How a nanobody meets a charged strand edge on GldH

How does a binder hold a surface where acidic, basic, polar and greasy side chains sit almost shoulder to shoulder? A purely hydrophobic binding loop would leave the charges unanswered, and a purely polar one would waste the greasy patches. That is the problem posed by this site on GldH, a lipoprotein from Barnesiella associated with gliding motility. The binder is a nanobody, a single antibody domain that reaches its target mainly through three loops, CDR1, CDR2 and CDR3. Every structure and every binding result described here is computed; none has been measured in a laboratory.

Target, GldH: MKKTGLLIGLAVVGLGSICSCRQTDVYNEFNTLPRNGWFKRDVQRFTPESPDSTGRYDLYLTLRHNGDYAYRNLWLFVSYTGADGEQKTDTVNCELADEFGRWSGGGWGSYYQQELLLDDCFRFVGKEQVVTIQQAMRDDRIRGISDVGIRIAPHTEP
Starting nanobody: QVQLVESGGGLVQPGGSLRLSCVASGFTVILAAINWFRQAPGKEREFVAGVPALDGEPYYADSVKGRFTVSRDDAKNTVYLQMNSLKPEDTGVYYCKRSGLTPRGDLWGQGTQVTVSS

A model of the two together, with the target as the first chain:
Amino acid sequence: MKKTGLLIGLAVVGLGSICSCRQTDVYNEFNTLPRNGWFKRDVQRFTPESPDSTGRYDLYLTLRHNGDYAYRNLWLFVSYTGADGEQKTDTVNCELADEFGRWSGGGWGSYYQQELLLDDCFRFVGKEQVVTIQQAMRDDRIRGISDVGIRIAPHTEP
Amino acid sequence: QVQLVESGGGLVQPGGSLRLSCVASGFTVILAAINWFRQAPGKEREFVAGVPALDGEPYYADSVKGRFTVSRDDAKNTVYLQMNSLKPEDTGVYYCKRSGLTPRGDLWGQGTQVTVSS
């Protein structure tokens, strides 16, 4: 009894890495897209505030869609300005359905939600980052994407 | 082959001008973030200027703002760095970089030498 010590206490002590199961996001926001569709020119902006840490973070793309989305995949431009002013951009391919047309995301009522790791070495420098997401499909307007978001969590060594 | 090739470097007197070119192959430059870096002997490579993908505004390091201009020619798949009012401190090897969100998406050119000297 007195030694409730718990070996659990040890786990806590020794350990940046074991706390991976208990990570707390430093940012997790969705923007809801218009019901009439997501136009290519409708760039979604996110402004996570730096936690004043020099740590390493994981940057995730998150999205929600319904069953009316017409394609198996969603192409997105994701951009942000790096610490020294360096412009960074990738085109991200989000595979939302398998080759048989079955949705890959976790379902909730009428939504499917998915998350993709974009950068496992993300670093805040300065006060704010602006992260932008723009749909990069061929069509000027797409329907069936209900939300798009950014999640940032502390990186945990494997 | 996916690559970036810089050209247009040379020797120039202080106060002079040069225009560097960065020709992209194997990808479309308007769909990428393209940055210029420079490295002086014995120093670390430093950011100079960059242009985001699509319609974004160019961004400049404070040390070159007002003197350097980045532009893009989509028909030639080329990014330019116009360097005016050059100073000896601008001497170095200038590199063009396509910058992804992670190092895996990065692509460097081989560099072009710029020397500002009397």
């Amino acid at each position: 009894m007195k030694k409730t010590g718990l070996l659990i206490g040890l786990a806590v002590v020794g350990l940046g890495s074991i706390c991976s199961c208990r990570q707390t996001d430093v940012y997790n926001e969705f923007n809801t897209l218009p019901r009439n569709g997501w136009f290519k020119r409708d760039v979604q902006r996110f402004t996570p505030e730096s936690p004043d840490s020099t740590g390493r973070y994981d940057l995730y793309l998150t999205l929600r869609h319904n069953g009316d989305y017409a394609y198996r995949n969603l192409w997105l431009f994701v951009s942000y300005t790096g610490a020294d002013g360096e412009q960074k951009t990738d085109t991200v391919n989000c595979e939302l359905a398998d080759e048989f047309g079955r949705w890959s995301g976790g379902g909730w009522g009428s939504y499917y939600q998915q998350e993709l790791l974009l950068d496992d070495c993300f670093r805040f420098v300065g006060k704010e980052q602006v992260v932008t997401i723009q749909q990069a499909m061929r069509d000027d307007r797409i329907r069936g994407i209900s939300d798009v978001g950014i999640r940032i969590a502390p990186h945990t060594e494997p | 082959q996916v690559q970036l090739v810089e050209s247009g470097g040379g020797l120039v007197q202080p106060g002079g001008s040069l225009r560097l070119s960065c020709v992209a192959s194997g990808f479309t430059v308007i769909l990428a973030a393209i940055n210029w870096f420079r490295q002086a002997p014995g120093k670390e490579r430093e950011f100079v200027a960059g242009v985001p993908a699509l319609d974004g505004e160019p961004y400049y390091a404070d040390s070159v703002k007002g003197r350097f201009t980045v532009s893009r020619d989509d028909a030639k798949n080329t990014v330019y760095l116009q360097m005016n009012s050059l100073k000896p401190e601008d001497t170095g090897v200038y590199y063009c970089k396509r910058s992804g969100l992670t190092p895996r998406g990065d692509l460097w050119g081989q560099g072009t030498q710029v020397t500002v000297s009397s």

Residues are numbered sequentially along each chain as shown. The site centers on the target strand running from Gly85 to Thr91, with Phe77 to Tyr80 and Leu118 to Asp119 nearby. In the starting model, CDR1 places binder Leu31 on target Phe77 and Asn35 on Glu86 and Gln87. CDR2 covers Gln87, Thr89 and Phe77. In CDR3, Lys97 forms a salt bridge with Glu86, Ser99 hydrogen-bonds to Glu86 and pairs backbone to backbone with Thr89, and Leu101 nestles among Val78, Tyr80, Lys88, Thr89, Asp90 and Leu118. This design is the first current lead.

What happens if Val51→Ser, Tyr59→Leu and Leu101→Phe are made together?
Prediction: the variant is strongly disfavored by the calculation, and the lead is unchanged. In CDR3, Phe101 still rests on Val78, Tyr80, Thr89, Asp90 and Leu118 and reaches Val92, but it loses Lys88 and the backbone hydrogen bond to Tyr80. In CDR2, Leu59 only grazes Gly85, where Tyr59 had packed, and Ser51 touches Gln87 as lightly as Val51 did. The bulkier aromatic ring at 101 may fit less well, but three mutations share this result.

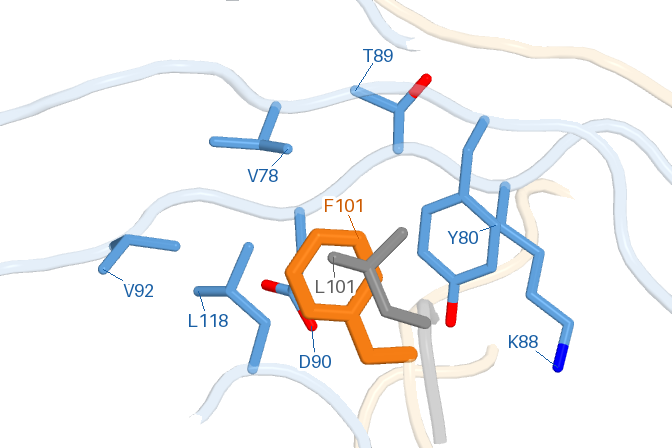
Close-up of Leu101→Phe, with the old side chain gray, the new one orange and target residues including Val78, Tyr80, Asp90 and Leu118 blue. The close-ups each come from a single predicted structure, whose polar contacts are dashed; the discussion ignores those that don't recur across predictions.

Can Gly50→Ser, Leu54→Met and Leu101→Ile improve the same starting design?
Prediction: this variant is expected to bind more weakly, so the lead stays. Ser50, in CDR2, gains a side-chain hydrogen bond to the backbone of Gly85 and packs on Gln87. Against that, Met54 leaves Phe77 for Val43, and Ile101 keeps only Tyr80 and Asp90 from Leu101's wider set of packing partners. One plausible reading is that the lost hydrophobic contact outweighs the new polar one, though the mutations cannot be separated.

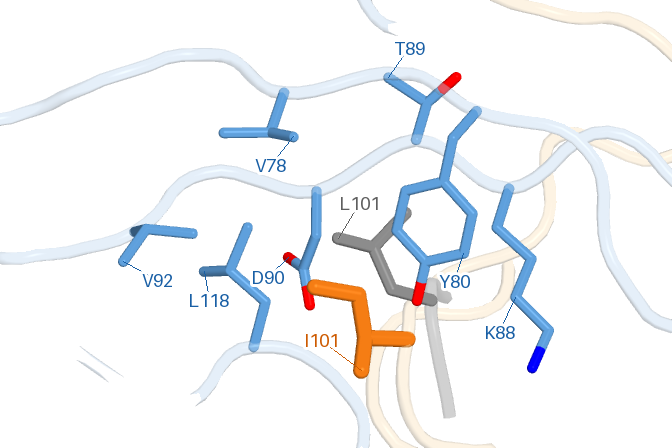
Close-up of Leu101→Ile near target residues Val78, Tyr80, Lys88, Asp90 and Leu118.

What about Tyr59→Leu with Leu101→Val?
Prediction: affinity falls in the model, and the lead holds. Leu59 still packs on Gly85, as Tyr59 did. The larger change is at 101, where the shorter Val keeps Tyr80, Thr89, Asp90 and Leu118 but gives up Val78, Lys88 and both backbone hydrogen bonds. A smaller side chain probably fills this pocket less completely, although the loss of tyrosine's ring at 59 could also contribute.

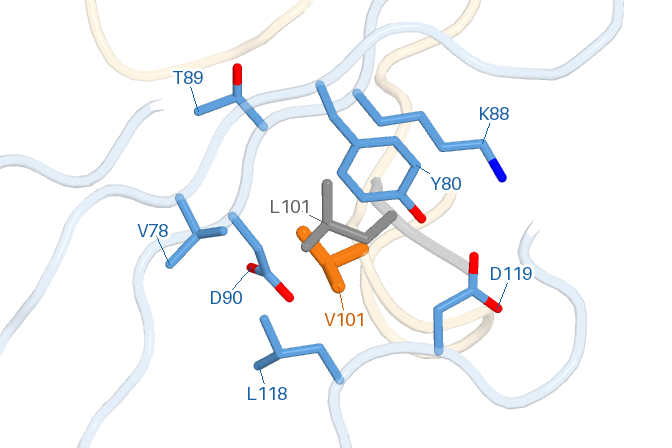
Close-up of Leu101→Val near target residues Val78, Tyr80, Lys88, Asp90 and Leu118.

Does the interface tolerate Asn35→Ser together with Leu101→Ile?
Prediction: the pair is much less likely to bind, by the model, and is not carried forward. In the lead, Asn35 lies at the base of CDR1, packing on Glu86 and Gln87 while its side chain hydrogen-bonds to the backbone of Gln87. The variant has no reliable modelled placement, so its contacts cannot be compared. Serine is polar but shorter, and may not span the same distance; the change at 101 may matter too.

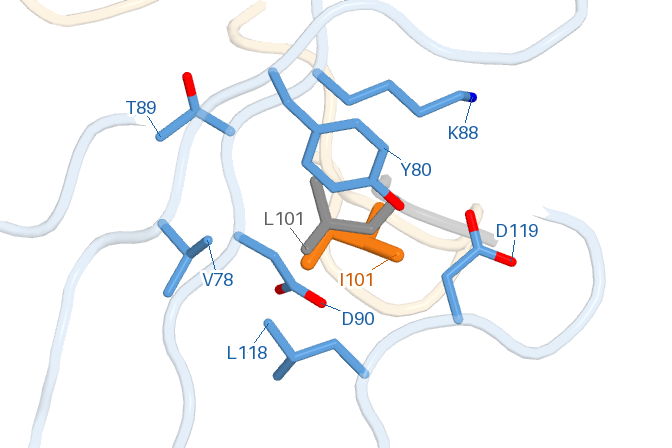
Close-up of Leu101→Ile near target residues Val78, Tyr80, Lys88, Asp90 and Leu118.

If serine is shorter than asparagine, what does a longer amide do, in Asn35→Gln with Pro52→Val?
Prediction: the calculation disfavors this pair by a wide margin, and the lead remains. Gln35 has the same amide group as Asn35 on a longer side chain, which may not fit the space beside Glu86 and Gln87. Pro52, in CDR2, had packed on Gln87. Again the model cannot place the variant dependably, so neither mutation can be singled out.

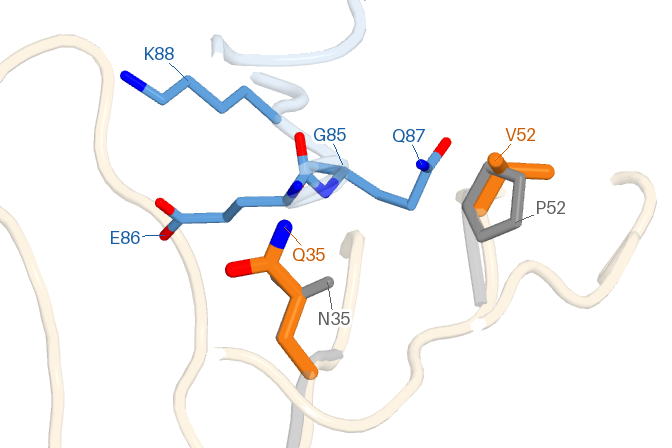
Close-up of Asn35→Gln and Pro52→Val, the variant laid onto the earlier design's pose, near target residues Gly85, Glu86, Gln87 and Lys88.

How does the design respond to Leu54→His and Gly100→Asp?
Prediction: binding is computed to be far weaker, and both mutations are dropped. Leu54 had offered a greasy surface to Phe77, which histidine, being more polar, may match less well. Gly100, in CDR3, had only brushed Lys88, Thr89 and Asp90. An aspartate there could be repelled by the like charge of Asp90, but without a trustworthy pose this remains an inference, and the two effects are mixed.

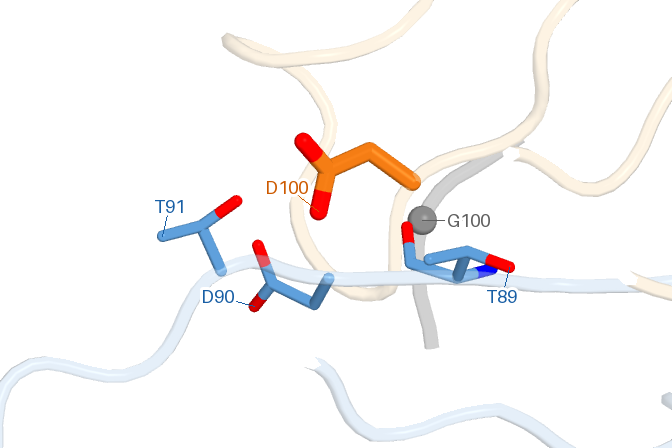
Close-up of Gly100→Asp near target residues Thr89, Asp90 and Thr91.

What if the same glycine takes a positive charge instead, as Gly100→Lys alone?
Prediction: the mutation is favored by the calculation and becomes part of the current lead. Lys100 packs on Asp90 and forms a salt bridge with it, where Gly100 had no side chain to offer. There is a cost: Leu101 loses its packing on Thr89 and its backbone hydrogen bond to Asp90, and the binder's own Asp106 now lies near the like-charged Glu86. The new pairing of opposite charges probably more than compensates.

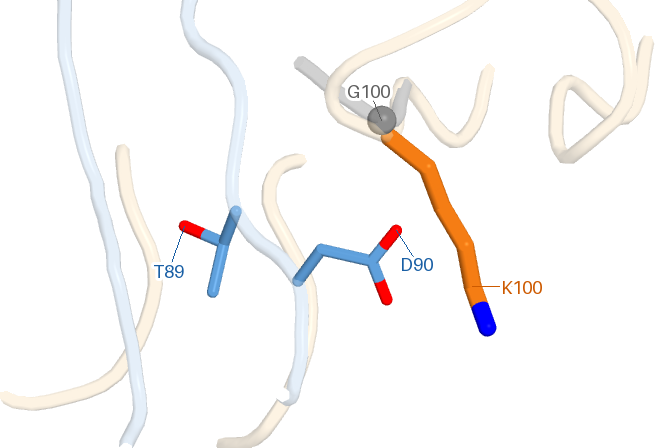
Close-up of Gly100→Lys near target residues Thr89 and Asp90.

Starting now from the Lys100 lead, does Arg104→Ser matter?
Prediction: no clear change in affinity is expected, and the lead keeps Arg104. This CDR3 residue has no lasting contact with the target before or after the mutation. That fits the flat result: removing a charge that meets nothing would be expected to do little.

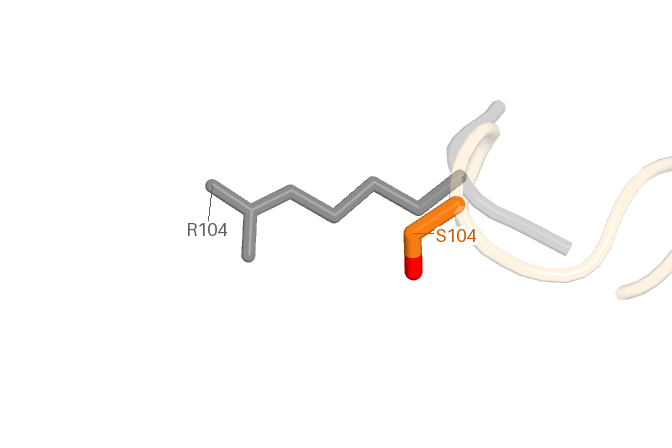
Close-up of Arg104→Ser, with no target residue close enough to be drawn.

Can the greasy contact at 101 be exchanged for a charged one, with Leu101→Arg?
Prediction: the model rates the variant about level with the lead, which keeps Leu101. Arg101 packs on Tyr80, Asp90, Val92 and Leu118, forms a salt bridge with Asp90, and hydrogen-bonds through its side chain to the backbone of Leu118. Meanwhile Lys88 is lost at this position, and Leu54 loses its packing on Phe77. The charged gains and the lost contacts may roughly cancel.

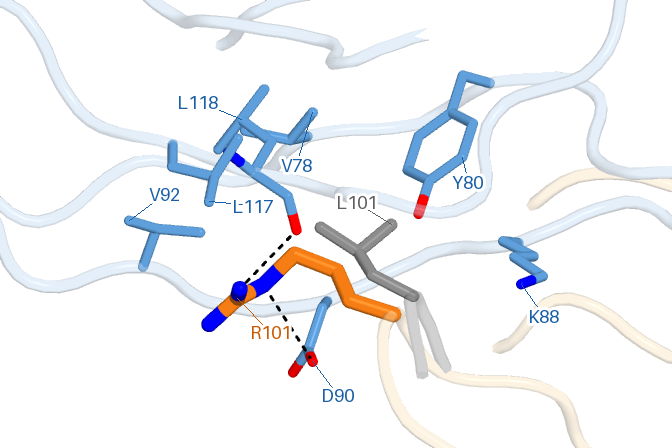
Close-up of Leu101→Arg near target residues Tyr80, Asp90, Val92 and Leu118.

Is there room for a larger greasy residue in CDR1, with Ala33→Leu?
Prediction: this single mutation is strongly disfavored, and Ala33 stays. The small alanine sits against Gln87, Lys88 and Thr89, right over the central strand. Leucine is considerably bulkier and may push the surfaces apart; the lack of a dependable pose means the clash is inferred, not seen.

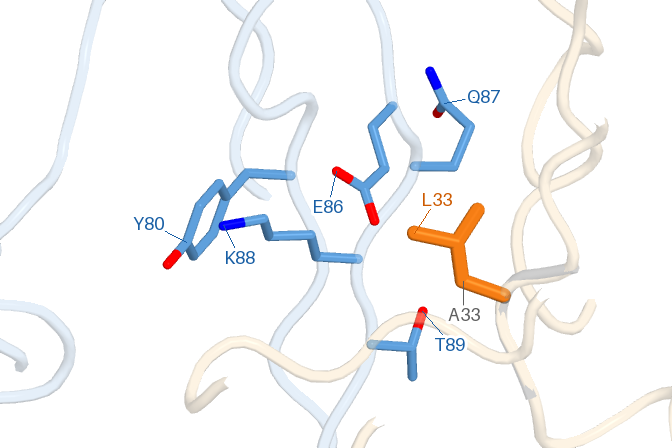
Close-up of Ala33→Leu, the variant laid onto the earlier design's pose, near target residues Glu86, Gln87, Lys88 and Thr89.

Are two positive side chains interchangeable at Lys97→Arg?
Prediction: the variant is more weakly bound in the calculation, so Lys97 is retained. Both residues, in CDR3, pack on Glu86 and form a salt bridge with it. The listed contacts therefore do not explain the drop. Arginine's larger, differently shaped head group may suit the space less well, but that is only a guess.

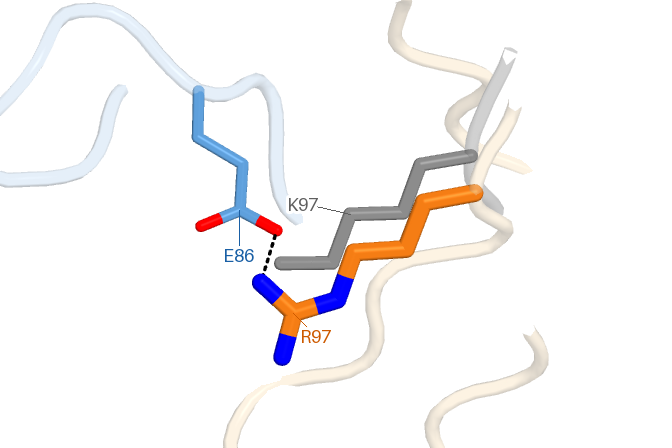
Close-up of Lys97→Arg near target residue Glu86.

What follows from Asn35→Ile, Gly50→Ser and Pro52→Phe in one variant?
Prediction: affinity drops sharply in the model, and none of the three is kept. Ile35 cannot supply the side-chain hydrogen bond that Asn35 makes to the backbone of Gln87, a likely part of the loss. Phe52 also puts a large ring where compact Pro52 packs on Gln87. With no confident placement, the contributions stay tangled.

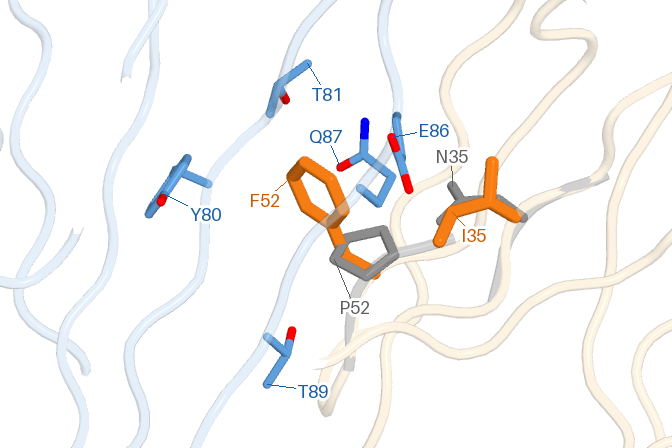
Close-up of Asn35→Ile and Pro52→Phe, the variant laid onto the earlier design's pose, near target residues Tyr80, Glu86, Gln87 and Thr89.

Could an aromatic ring replace the charge at Lys100→Trp?
Prediction: the variant is much less likely to bind, by the model, and Lys100 remains. Trp100 still packs on Asp90, but the salt bridge is gone. Since this is the only mutation, the comparison is clean: contact with Asp90 alone does not suffice here, probably because a neutral ring cannot answer its negative charge.

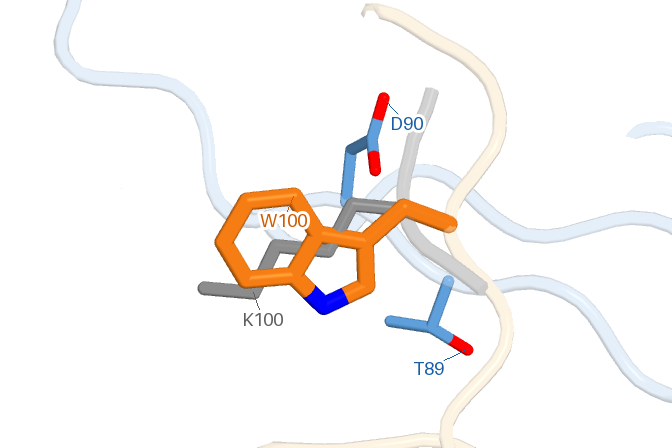
Close-up of Lys100→Trp near target residues Thr89 and Asp90.

Does CDR2 gain from more grease, through Gly50→Leu, Val51→Leu and Tyr59→Leu?
Prediction: the set is disfavored by a large margin, and the lead is untouched. In the lead, Gly50 and Val51 only skim Gln87, while Tyr59 packs on it. Three leucines add bulk and hydrophobic surface beside a polar residue, which may be a poor match. The model gives no firm pose from which to tell them apart.

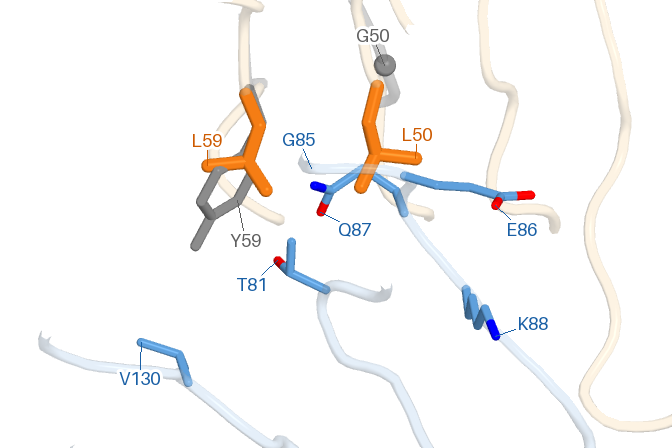
Close-up of Gly50→Leu and Tyr59→Leu, the variant laid onto the earlier design's pose, near target residues Gly85, Glu86, Gln87 and Val130.

Is anything altered by Leu31→Ile and Pro103→Arg?
Prediction: the computed binding is essentially unchanged, and neither mutation is adopted. Ile31, in CDR1, packs on Phe77 just as Leu31 does, one branched greasy side chain replacing another. Position 103, in CDR3, has no steady target contact with either residue. Similar contacts fit the similar result.

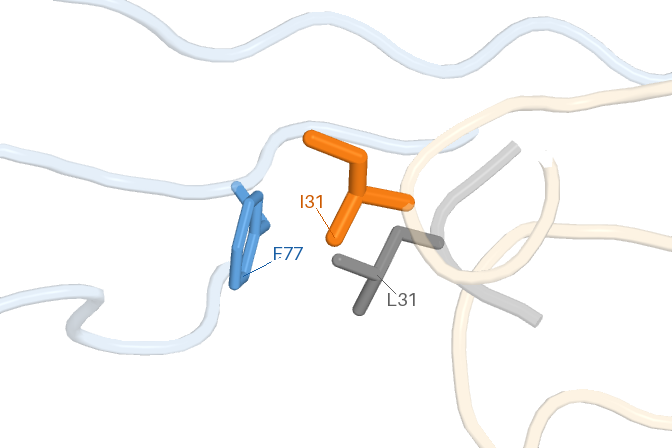
Close-up of Leu31→Ile near target residue Phe77.

What if Leu31→Ile returns, now with Ala53→Gly and Tyr59→Ile?
Prediction: the variant is expected to bind more tightly, and all three mutations join Lys100 in the current lead. Ile31 remains on Phe77, and Ile59 remains on Gln87. Gly53, in CDR2, loses alanine's packing on Thr89 but keeps the backbone hydrogen bond to it. These contacts do not account for the gain, and the credit cannot be divided among the three.

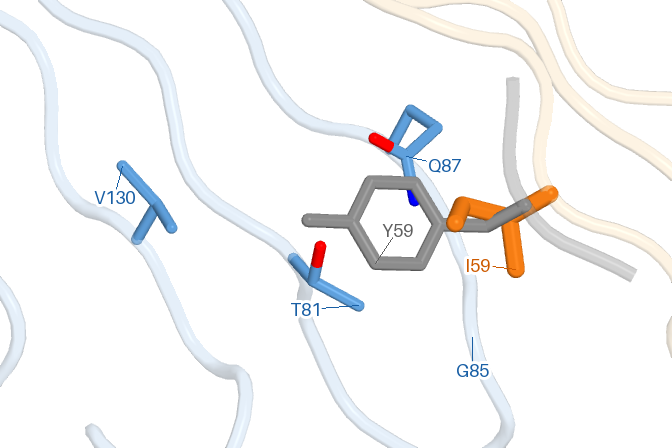
Close-up of Tyr59→Ile near target residues Thr81, Gly85, Gln87 and Val130.

Can Ile30→Arg and Val51→Thr add anything to that lead?
Prediction: affinity rises again in the calculation, and both mutations are carried forward. Arg30, in CDR1, has no steady target contact, and Thr51 still only skims Gln87. Elsewhere, the backbone hydrogen bond to Thr89 passes from Gly53 to Pro52, and Leu101 regains Lys88. These shifts are modest, and the contacts leave the source of the improvement unclear.

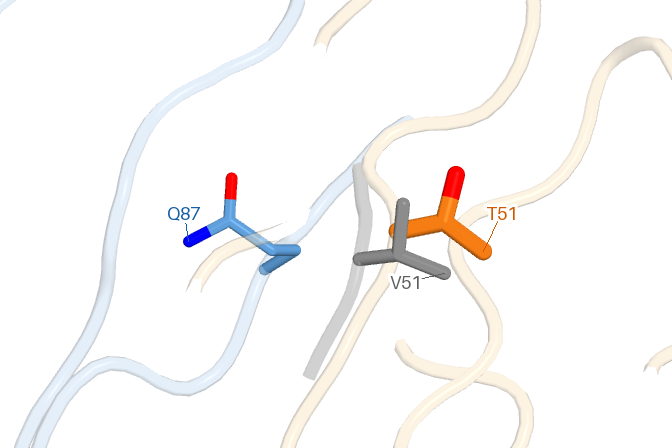
Close-up of Val51→Thr near target residue Gln87.

This last variant is the overall best, predicted to bind far more tightly than the starting design. It carries Ile30→Arg, Leu31→Ile, Val51→Thr, Ala53→Gly, Tyr59→Ile and Gly100→Lys.

Final nanobody: QVQLVESGGGLVQPGGSLRLSCVASGFTVRIAAINWFRQAPGKEREFVAGTPGLDGEPIYADSVKGRFTVSRDDAKNTVYLQMNSLKPEDTGVYYCKRSKLTPRGDLWGQGTQVTVSS

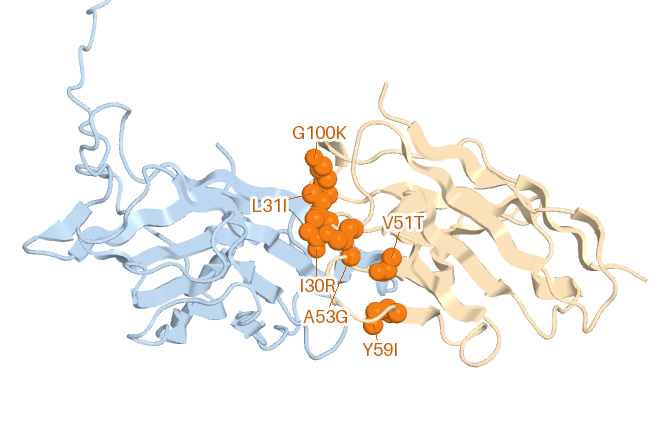
The whole final complex, with the target pale blue, the binder pale orange and the side chains that differ from the start shown as orange spheres.

What does this target want from a binder? The predictions favor positive charge in CDR3 facing the acidic residues of the strand. Lysine at 100 pairs with Asp90, and the loss with tryptophan, tested alone, supports keeping that charge; aspartate also fared badly, though alongside another mutation. At 97, facing Glu86, lysine is preferred to arginine.

Around this charged center, the predictions favor close, modest packing. Position 33 wants a small side chain such as alanine. Position 35 appears to want asparagine, since serine, glutamine and isoleucine all appear in strongly disfavored variants, though never alone. Position 31 accepts leucine or isoleucine against Phe77, and leucine at 54 serves the same patch. At 101, leucine is a sound choice and arginine a comparable one; phenylalanine, isoleucine and valine appear only in weaker combinations.

In CDR2, threonine at 51, glycine at 53 and isoleucine at 59 belong to improved combinations, but their separate value is unknown. Gly50 and Pro52 are best left alone on present evidence, which again comes only from combined mutations. What to avoid, then, is bulk over the central strand at 33, and at 100 anything that gives up the positive charge facing Asp90.